Mutations in a nanobody modelled against a DUF177 domain-containing protein

The site on this target, a DUF177 domain-containing protein from an Alphaproteobacteria bacterium, mixes exposed leucines, valines and a proline with acidic and basic side chains. A binder had to cover the nonpolar patches while finding partners for the charges and backbone groups between them. All structures and outcomes below were computed, by predicting each complex and assessing its interface, and none was measured.

Target sequence: MTAPPEELSRIVRLDRVPARGVTIDVTATEAERAALARRFELLELPALKAEVMVRPGLGGVWSVTGRLSADVVQACVVTLDPVAQSIDEAIDLRFAADAKATADDPEAPEPLEGDTIDVGAIVADHLSLALDPFPRAPGATYEPAPEPADTKPNPFAALEGLKGRLKGEA

Starting nanobody (VHH): QVQLVESGGGLVQAGDSLRLSCAASGRTDDIARMGWFRQAPGKERERVASISVIRGRTDYADSVKGRFTISRDNAKRTLYLQMNTLKPEDTAVYYCAAILFDSPKYWGQGTQVTVSS

Modelled complex:
Amino acid sequence: MTAPPEELSRIVRLDRVPARGVTIDVTATEAERAALARRFELLELPALKAEVMVRPGLGGVWSVTGRLSADVVQACVVTLDPVAQSIDEAIDLRFAADAKATADDPEAPEPLEGDTIDVGAIVADHLSLALDPFPRAPGATYEPAPEPADTKPNPFAALEGLKGRLKGEA
Amino acid sequence: QVQLVESGGGLVQAGDSLRLSCAASGRTDDIARMGWFRQAPGKERERVASISVIRGRTDYADSVKGRFTISRDNAKRTLYLQMNTLKPEDTAVYYCAAILFDSPKYWGQGTQVTVSS
């Protein structure tokens, strides 16, 4: 079974990494951010970037270290209003070809599959783990009533008859 | 731009069932969540239920849990609210709302539900 395509992918070929390592600057494009926002059910992902170092170690172990930063907007679970947050997370992983996946041991390397590491996928996974699972607007502002029909930026709202207006109370 | 049109409201007796529909048109592929809200005369608007478009996660106000079910038909771009065991306190104008992935929020015109004793 083929894994789903990664929305953010930055492949590092390990046979081309020098002994000193390589630093990969990851800046997600608008299309990549839109795809990740849909995958993670974010309203917006205005920024996602990371700096990631890939370095060989002893005994065929690979070090992947770095830091990601992101701005995210999620829908409040109560009001649907946008909730903006900033995320800043460290990345510190090791990969080895003979590693077994072990839960709960942060010192154990991740299994290395083949001769590549996708630092884009690593960044996306770390973002996913940093997200608030139940975003709530702090002291939610009252939602604006639908505007009166006769002048709006939305021509369909203006042309589809008068829309009901919610009273100013929430 | 998204347009939302509610239908299915009406006058029913306590204990009856009613199903509301909300037809969405326009930029419907950009919708992230939809929901039903209601406002009784003289009262504040309140959340009834919401559903995420991709994962289908639902959320309900405590006052309607077990009686109301929100659902969405992805092919028809239509949101539903199945309302069972209706009570007079469910009397309100019911509004459909949608929020897009780029944050704009849209409301329908509302449909009246009246539950008599």

Residues were numbered sequentially along each chain, not by an antibody scheme. Every mutation was in the nanobody, and each candidate was made from and compared with the baseline, the best design up to that point.

(1) The first candidate combined Asp29Ser in CDR1 with Ile99Pro and Leu100Gly in CDR3. The backbone of Asp29 had hydrogen-bonded to target Arg38, Ile99 had rested on target Leu43, Leu80 and Pro82, and Leu100 had only grazed Leu43. The candidate scored below the baseline and could not be placed reliably on the target. Adjacent proline and glycine may have reshaped CDR3, although the mutations were not separated.

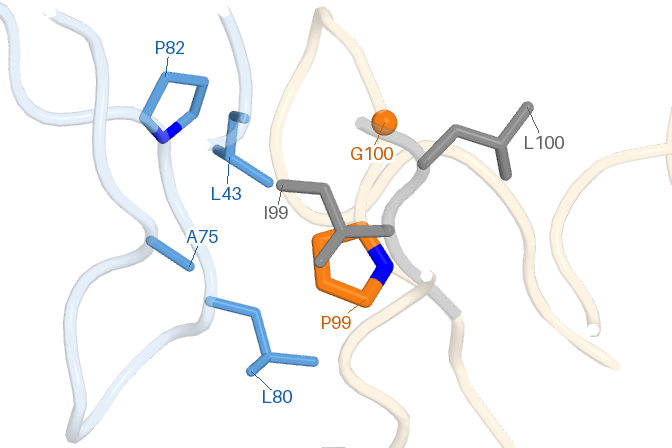
Ile99Pro and Leu100Gly on the baseline pose near target Leu43, Leu80 and Pro82, with old side chains gray, new ones orange and target residues blue. Only one of the repeated predictions is pictured each time, with dashes for its possible hydrogen bonds; the text goes by what most predictions agree on, which may be fewer bonds.

(2) Arg33Phe in CDR1 was paired with Ile99Val and Phe101Leu in CDR3. Arg33 had lain against target Leu80, Ile99 against the nonpolar patch around it, and Phe101 against target Arg38, Glu41, Leu42 and Leu43. The set was predicted to be strongly deleterious, and no dependable complex emerged. Losing the broad Phe101 ring was one possible cause.

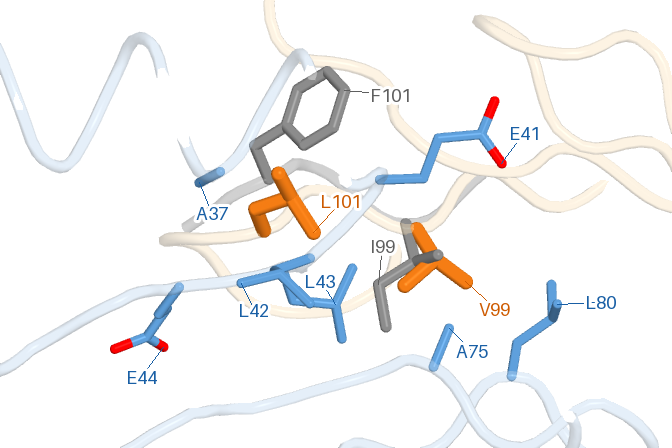
Ile99Val and Phe101Leu on the baseline pose, with target Glu41, Leu42, Leu43 and Leu80.

(3) Pro104Asn replaced a CDR3 residue that had no persistent contact with the target. This candidate was expected to be a stronger binder and became the baseline. Asn104 packed against target Lys152, the pose shifted, and binder Asp102 lost its backbone hydrogen bond with target Leu43. Removing the proline ring may have let the loop settle more favorably, so the gain need not have come from the new contact.

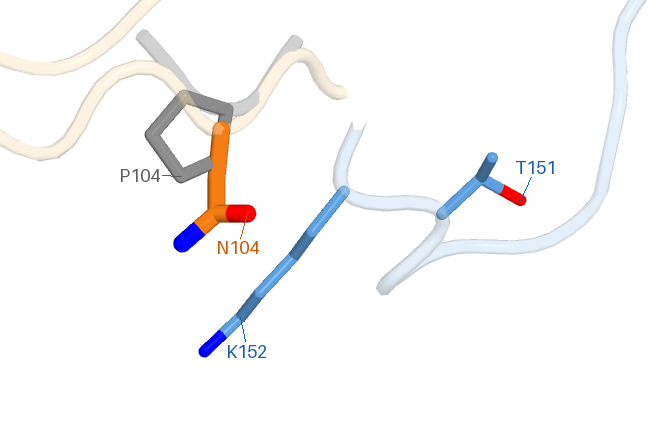
Pro104Asn beside target Thr151 and Lys152.

(4) Asp59Tyr in CDR2 was introduced with Ala97Met and Phe101Tyr in CDR3. Asp59 had contacted target Val77, Ala97 had just reached target Leu80, and Phe101 had covered target Arg38, Glu41 and Leu42. The result scored far below the baseline, with its placement uncertain. All three side chains grew, which suggested crowding without showing where.

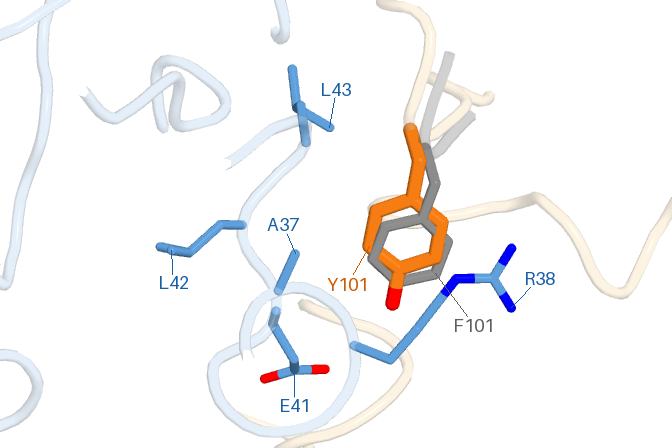
Phe101Tyr on the baseline pose, near target Arg38, Glu41 and Leu42.

(5) Val53Ile in CDR2 accompanied Leu100Met and Phe101Ile. Val53 and Leu100 had made marginal contact with target Glu41 and Leu43, respectively, while Phe101 had lain across target Arg38, Glu41 and Leu42. A much weaker binder was expected, and the model settled on no trustworthy arrangement. All three positions stayed nonpolar, so side-chain shape probably mattered as well as hydrophobicity.

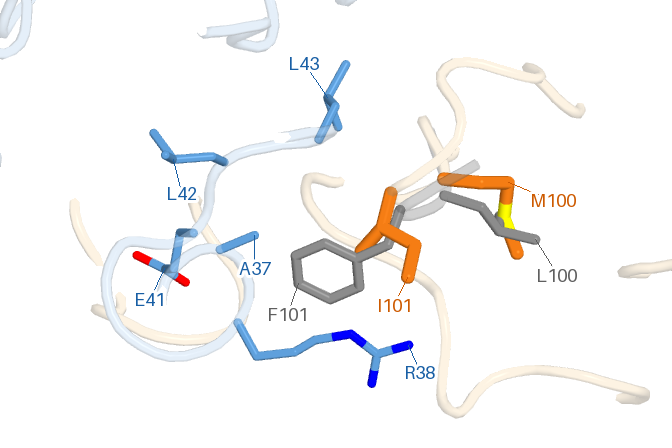
Phe101Ile and Leu100Met on the baseline pose, with target Arg38, Glu41, Leu42 and Leu43.

(6) Arg55Trp altered a CDR2 residue that had hydrogen-bonded to the backbone of target Arg39, packed against target Phe40 and Glu41, and bonded to Glu41 through its own backbone. The mutation was predicted to be neutral, and the baseline kept Arg55. Trp55 retained both hydrogen bonds and the Glu41 packing, but not the Phe40 contact. A large side chain with an NH donor apparently served here without a positive charge.

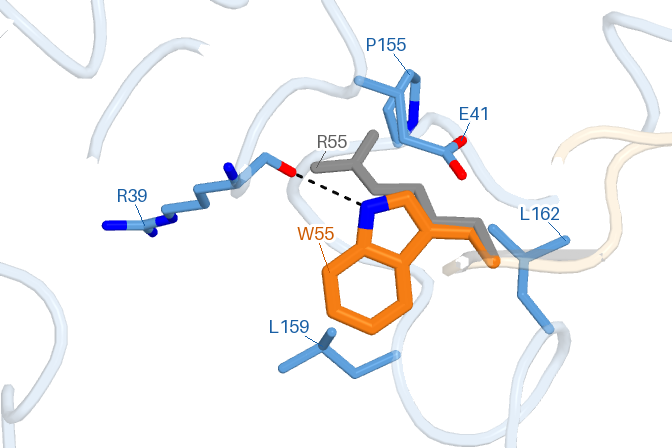
Arg55Trp on the candidate's pose, near target Arg39 and Glu41.

(7) Tyr106Asp changed a CDR3 residue that had hydrogen-bonded to target Asp150. The candidate scored far below the baseline and had no well-defined binding mode. A carboxylate could have repelled Asp150, and removing the aromatic ring could also have unsettled the base of the loop.

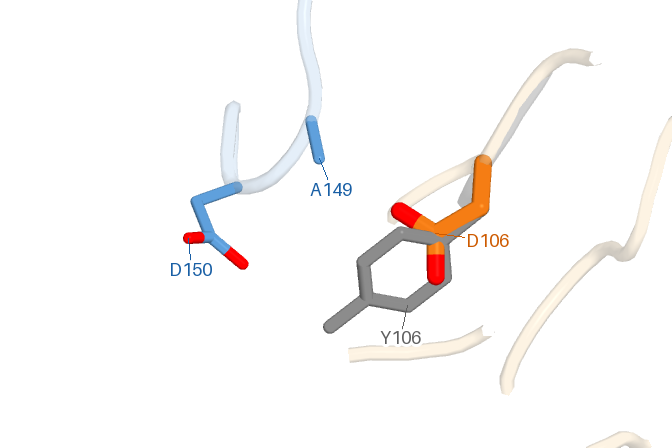
Tyr106Asp on the baseline pose, next to target Ala149 and Asp150.

(8) Ile54Lys in CDR2 was combined with Leu100Trp and Asn104Gln. Ile54 had engaged target Glu41 through packing and a backbone hydrogen bond, Leu100 had brushed target Leu43, and Asn104 had touched target Lys152. Together they were predicted to be strongly deleterious, leaving the complex poorly determined. A charge near target Arg38 or a bulky ring in CDR3 might have been responsible.

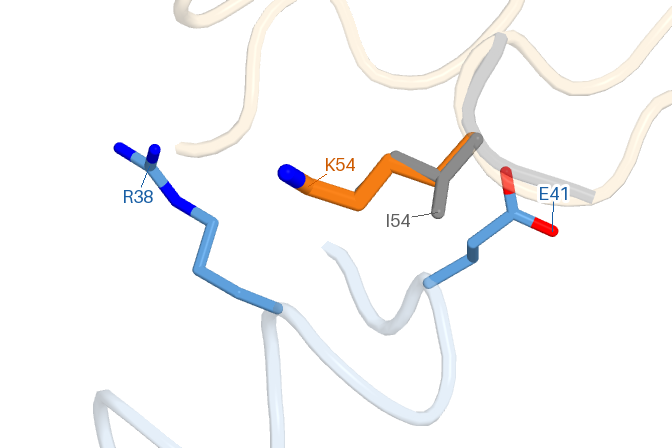
Ile54Lys on the baseline pose, with target Arg38 and Glu41.

(9) This candidate carried Arg33Tyr, Arg55Trp and Ile99Val. Arg33 had lain on target Ala75, Val77 and Leu80, Arg55 had engaged target Arg39 through Glu41, and Ile99 had contacted target Leu43, Leu80, Asp81 and Pro82. It was expected to be a much stronger binder, and all three mutations entered the baseline. Tyr33 hydrogen-bonded to the backbone of target Glu41 and packed against Glu41, Leu43, Ala75 and Leu80. Trp55 made the same contacts as in candidate 6, and Val99 touched only Leu43. As the pose shifted, binder Ile54 gained contact with target Arg38, binder Ser50 and Asp59 let go of target Val77, and binder Lys105 no longer packed against Leu80.

Tyrosine plausibly suited this spot because its ring could cover nonpolar residues while its hydroxyl reached the backbone, and the smaller valine may have made room. Trp55 had been neutral alone, but the three contributions here could not be separated. Val99 had also appeared in candidate 2, so its presence did not guarantee a gain.

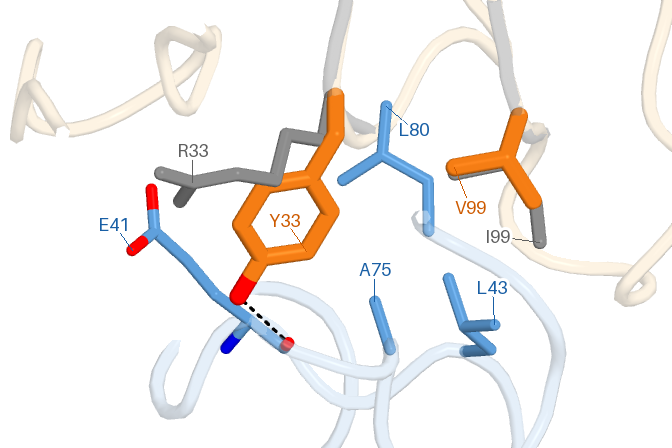
Arg33Tyr and Ile99Val on the candidate's pose, among target Glu41, Leu43, Ala75 and Leu80.

(10) Leu100Val shortened a CDR3 side chain that had made only glancing contact with target Leu43. The mutation was predicted to be strongly deleterious. The nanobody adopted a different pose, in which Val100 had no lasting target contact. So small a lost contact did not explain the result, and Leu100 may instead have supported the shape of the loop.

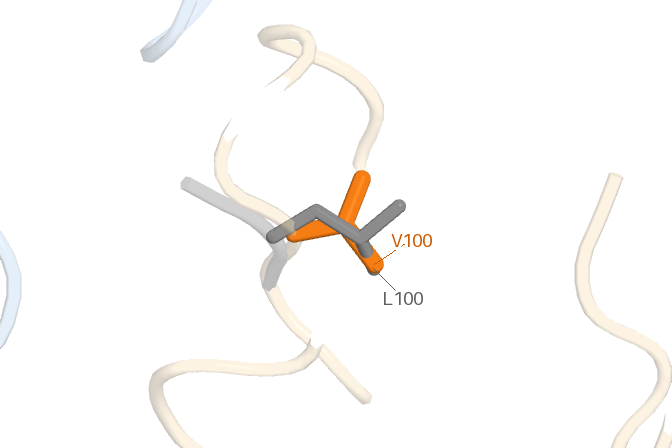
Leu100Val on the candidate's pose, with no target residue close enough to be drawn.

(11) Ile54Ala was joined by Asp102Thr and Tyr106Phe in CDR3. Ile54 had packed against target Arg38 and bonded through its backbone to target Glu41. Asp102 had skimmed target Leu43 and Glu44, and Tyr106 by then had no consistent target contact. This combination scored far below the baseline and gave no reliable docking. Reduced packing on Arg38 was a possible reason, as was a change within CDR3.

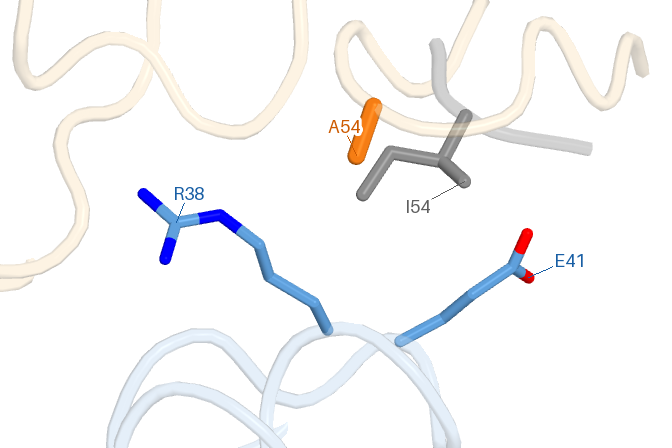
Ile54Ala beside target Arg38 and Glu41.

(12) Trp55Asn replaced the residue that had hydrogen-bonded to the backbone of target Arg39 and had both packed against and bonded to target Glu41. The candidate was expected to be a much weaker binder. In a different pose, Asn55 still touched and hydrogen-bonded to Glu41, but the Arg39 bond was gone. Arginine and tryptophan had both made that bond, which suggested that asparagine was too short.

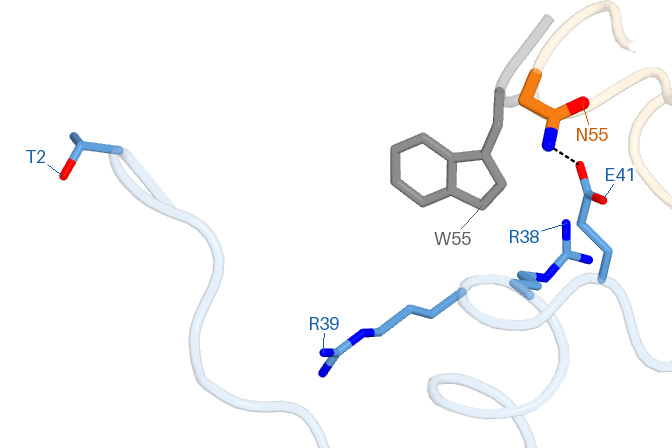
Trp55Asn near target Arg38, Arg39 and Glu41.

(13) Ser103Arg changed a CDR3 residue that had hydrogen-bonded to target Glu44 and sat against target Pro82. The prediction was strongly deleterious, with no convincing placement of the nanobody. Although arginine could in principle pair with Glu44, it was probably too large for the space that serine had occupied.

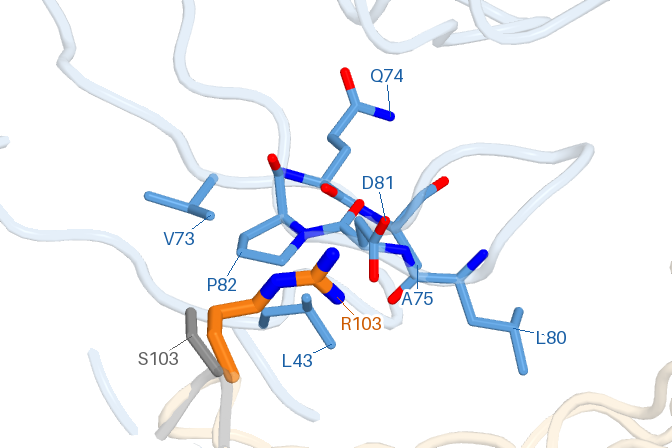
Ser103Arg on the baseline pose, with target Leu43, Val73 and Pro82.

(14) Asp29Glu and Ala32Pro in CDR1 were combined with Asp102Phe. The Asp29 backbone had bonded to target Arg38, Ala32 had lightly touched target Leu43, and Asp102 had lain at the edge of Leu43 and Glu44. The candidate scored far below the baseline, and its pose remained unresolved. Those contacts offered little explanation, though proline could have distorted CDR1.

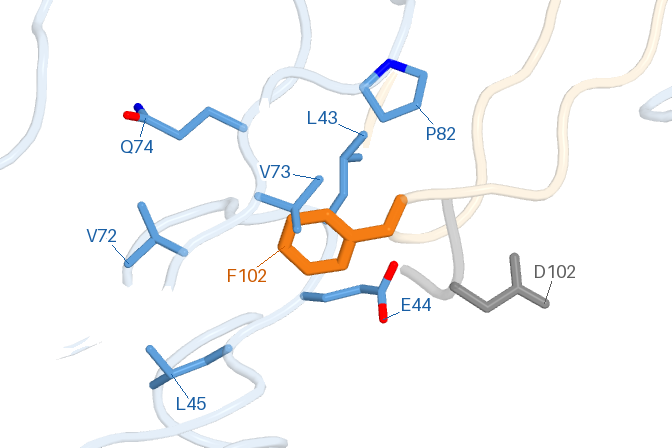
Asp102Phe on the baseline pose, near target Leu43, Glu44 and Pro82.

(15) Asp30Asn and Gly35Leu in CDR1 came with Lys105Leu in CDR3. Asp30 had formed a salt bridge with target Arg38, and Gly35 had scarcely reached target Leu80. Lys105 had paired with target Asp81 and hydrogen-bonded to the backbone of target Thr79. Much weaker binding was expected, and no credible complex was obtained. The mutations removed the charges behind two salt bridges and added bulk at a glycine, any of which could have been costly.

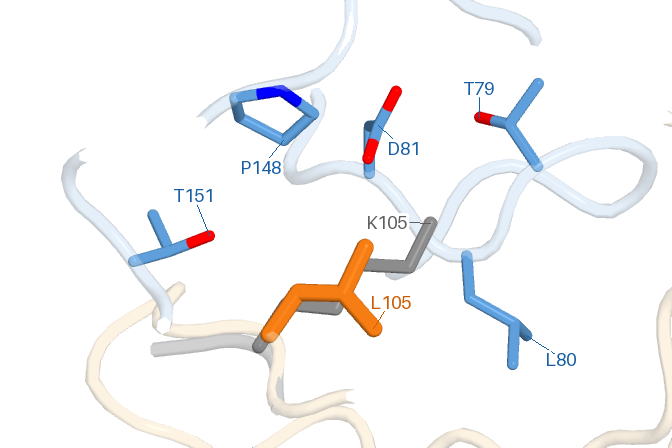
Lys105Leu on the baseline pose, beside target Thr79, Leu80 and Asp81.

(16) Trp55Gly, Phe101Arg and Lys105Leu were made together. Trp55 had engaged target Arg39 and Glu41, Phe101 had rested on target Arg38 and Leu42, and Lys105 had bonded to target Thr79 and Asp81. The set was predicted to be strongly deleterious and could not be positioned with confidence. Three established contact points changed at once, and Arg101 may also have been repelled by Arg38.

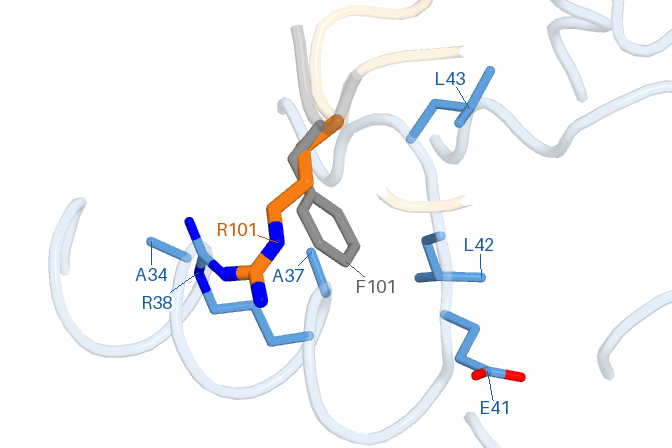
Phe101Arg on the baseline pose, with target Arg38, Glu41 and Leu42.

(17) Tyr33Gln was combined with Ser50Ala and Val53Ile in CDR2. Tyr33 had bonded to the backbone of target Glu41 and spanned Leu43, Ala75 and Leu80, whereas Ser50 and Val53 had only grazed target Leu80 and Glu41, respectively. The candidate scored far below the baseline, without a dependable pose. Loss of the tyrosine ring was a plausible cause, but it was not isolated, and Val53Ile had also been present in candidate 5.

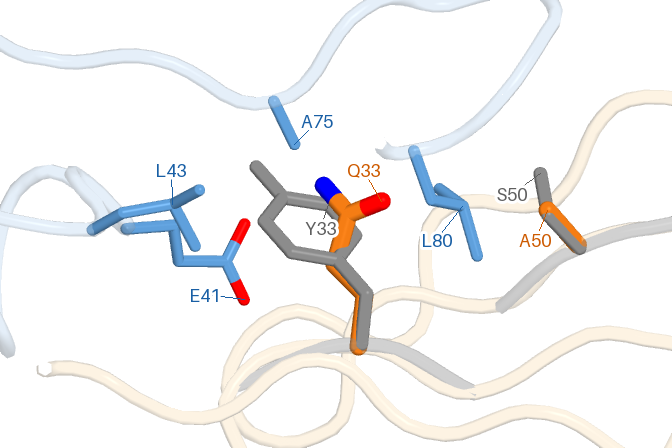
Tyr33Gln and Ser50Ala on the baseline pose, among target Glu41, Leu43, Ala75 and Leu80.

The best design overall was candidate 9, which differed from the start by Arg33Tyr, Arg55Trp, Ile99Val and Pro104Asn. It was expected to be a much stronger binder than the starting nanobody, and its interface was predicted with confidence.

Final nanobody: QVQLVESGGGLVQAGDSLRLSCAASGRTDDIAYMGWFRQAPGKERERVASISVIWGRTDYADSVKGRFTISRDNAKRTLYLQMNTLKPEDTAVYYCAAVLFDSNKYWGQGTQVTVSS

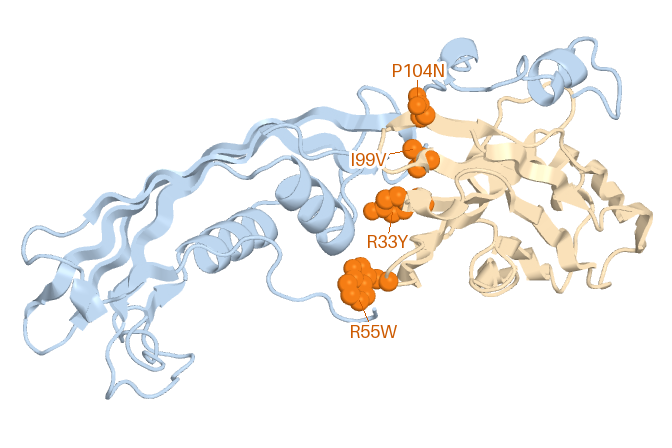
The final complex, with the target pale blue, the binder pale orange and the side chains that differ from the start as orange spheres.

The predictions favored a binder that covered the target's nonpolar residues and hydrogen-bonded to the backbone beside them. Binder Tyr33 did both, linking target Glu41 to Leu43, Ala75 and Leu80. Val99 met target Leu43, Phe101 covered target Arg38 and Leu42, and framework Phe37 and Arg47 lay along target Val78 to Leu80. Target Glu41 was a polar hub, engaged by binder Ser52, Arg57 and the backbones of Ile54 and Trp55. Salt bridges joined binder Asp30 to target Arg38 and binder Lys105 to target Asp81.

Single mutations gave the clearest guidance. They favored a large hydrogen-bond donor at binder position 55, a small polar serine at 103, asparagine over proline at 104, and leucine at 100 despite its slight contact. They argued against Asn55, Val100, Arg103 and Asp106. Keeping Tyr33, Ile54, Phe101 and the two salt bridges was also favored, though less firmly, because those residues were only ever replaced alongside other mutations.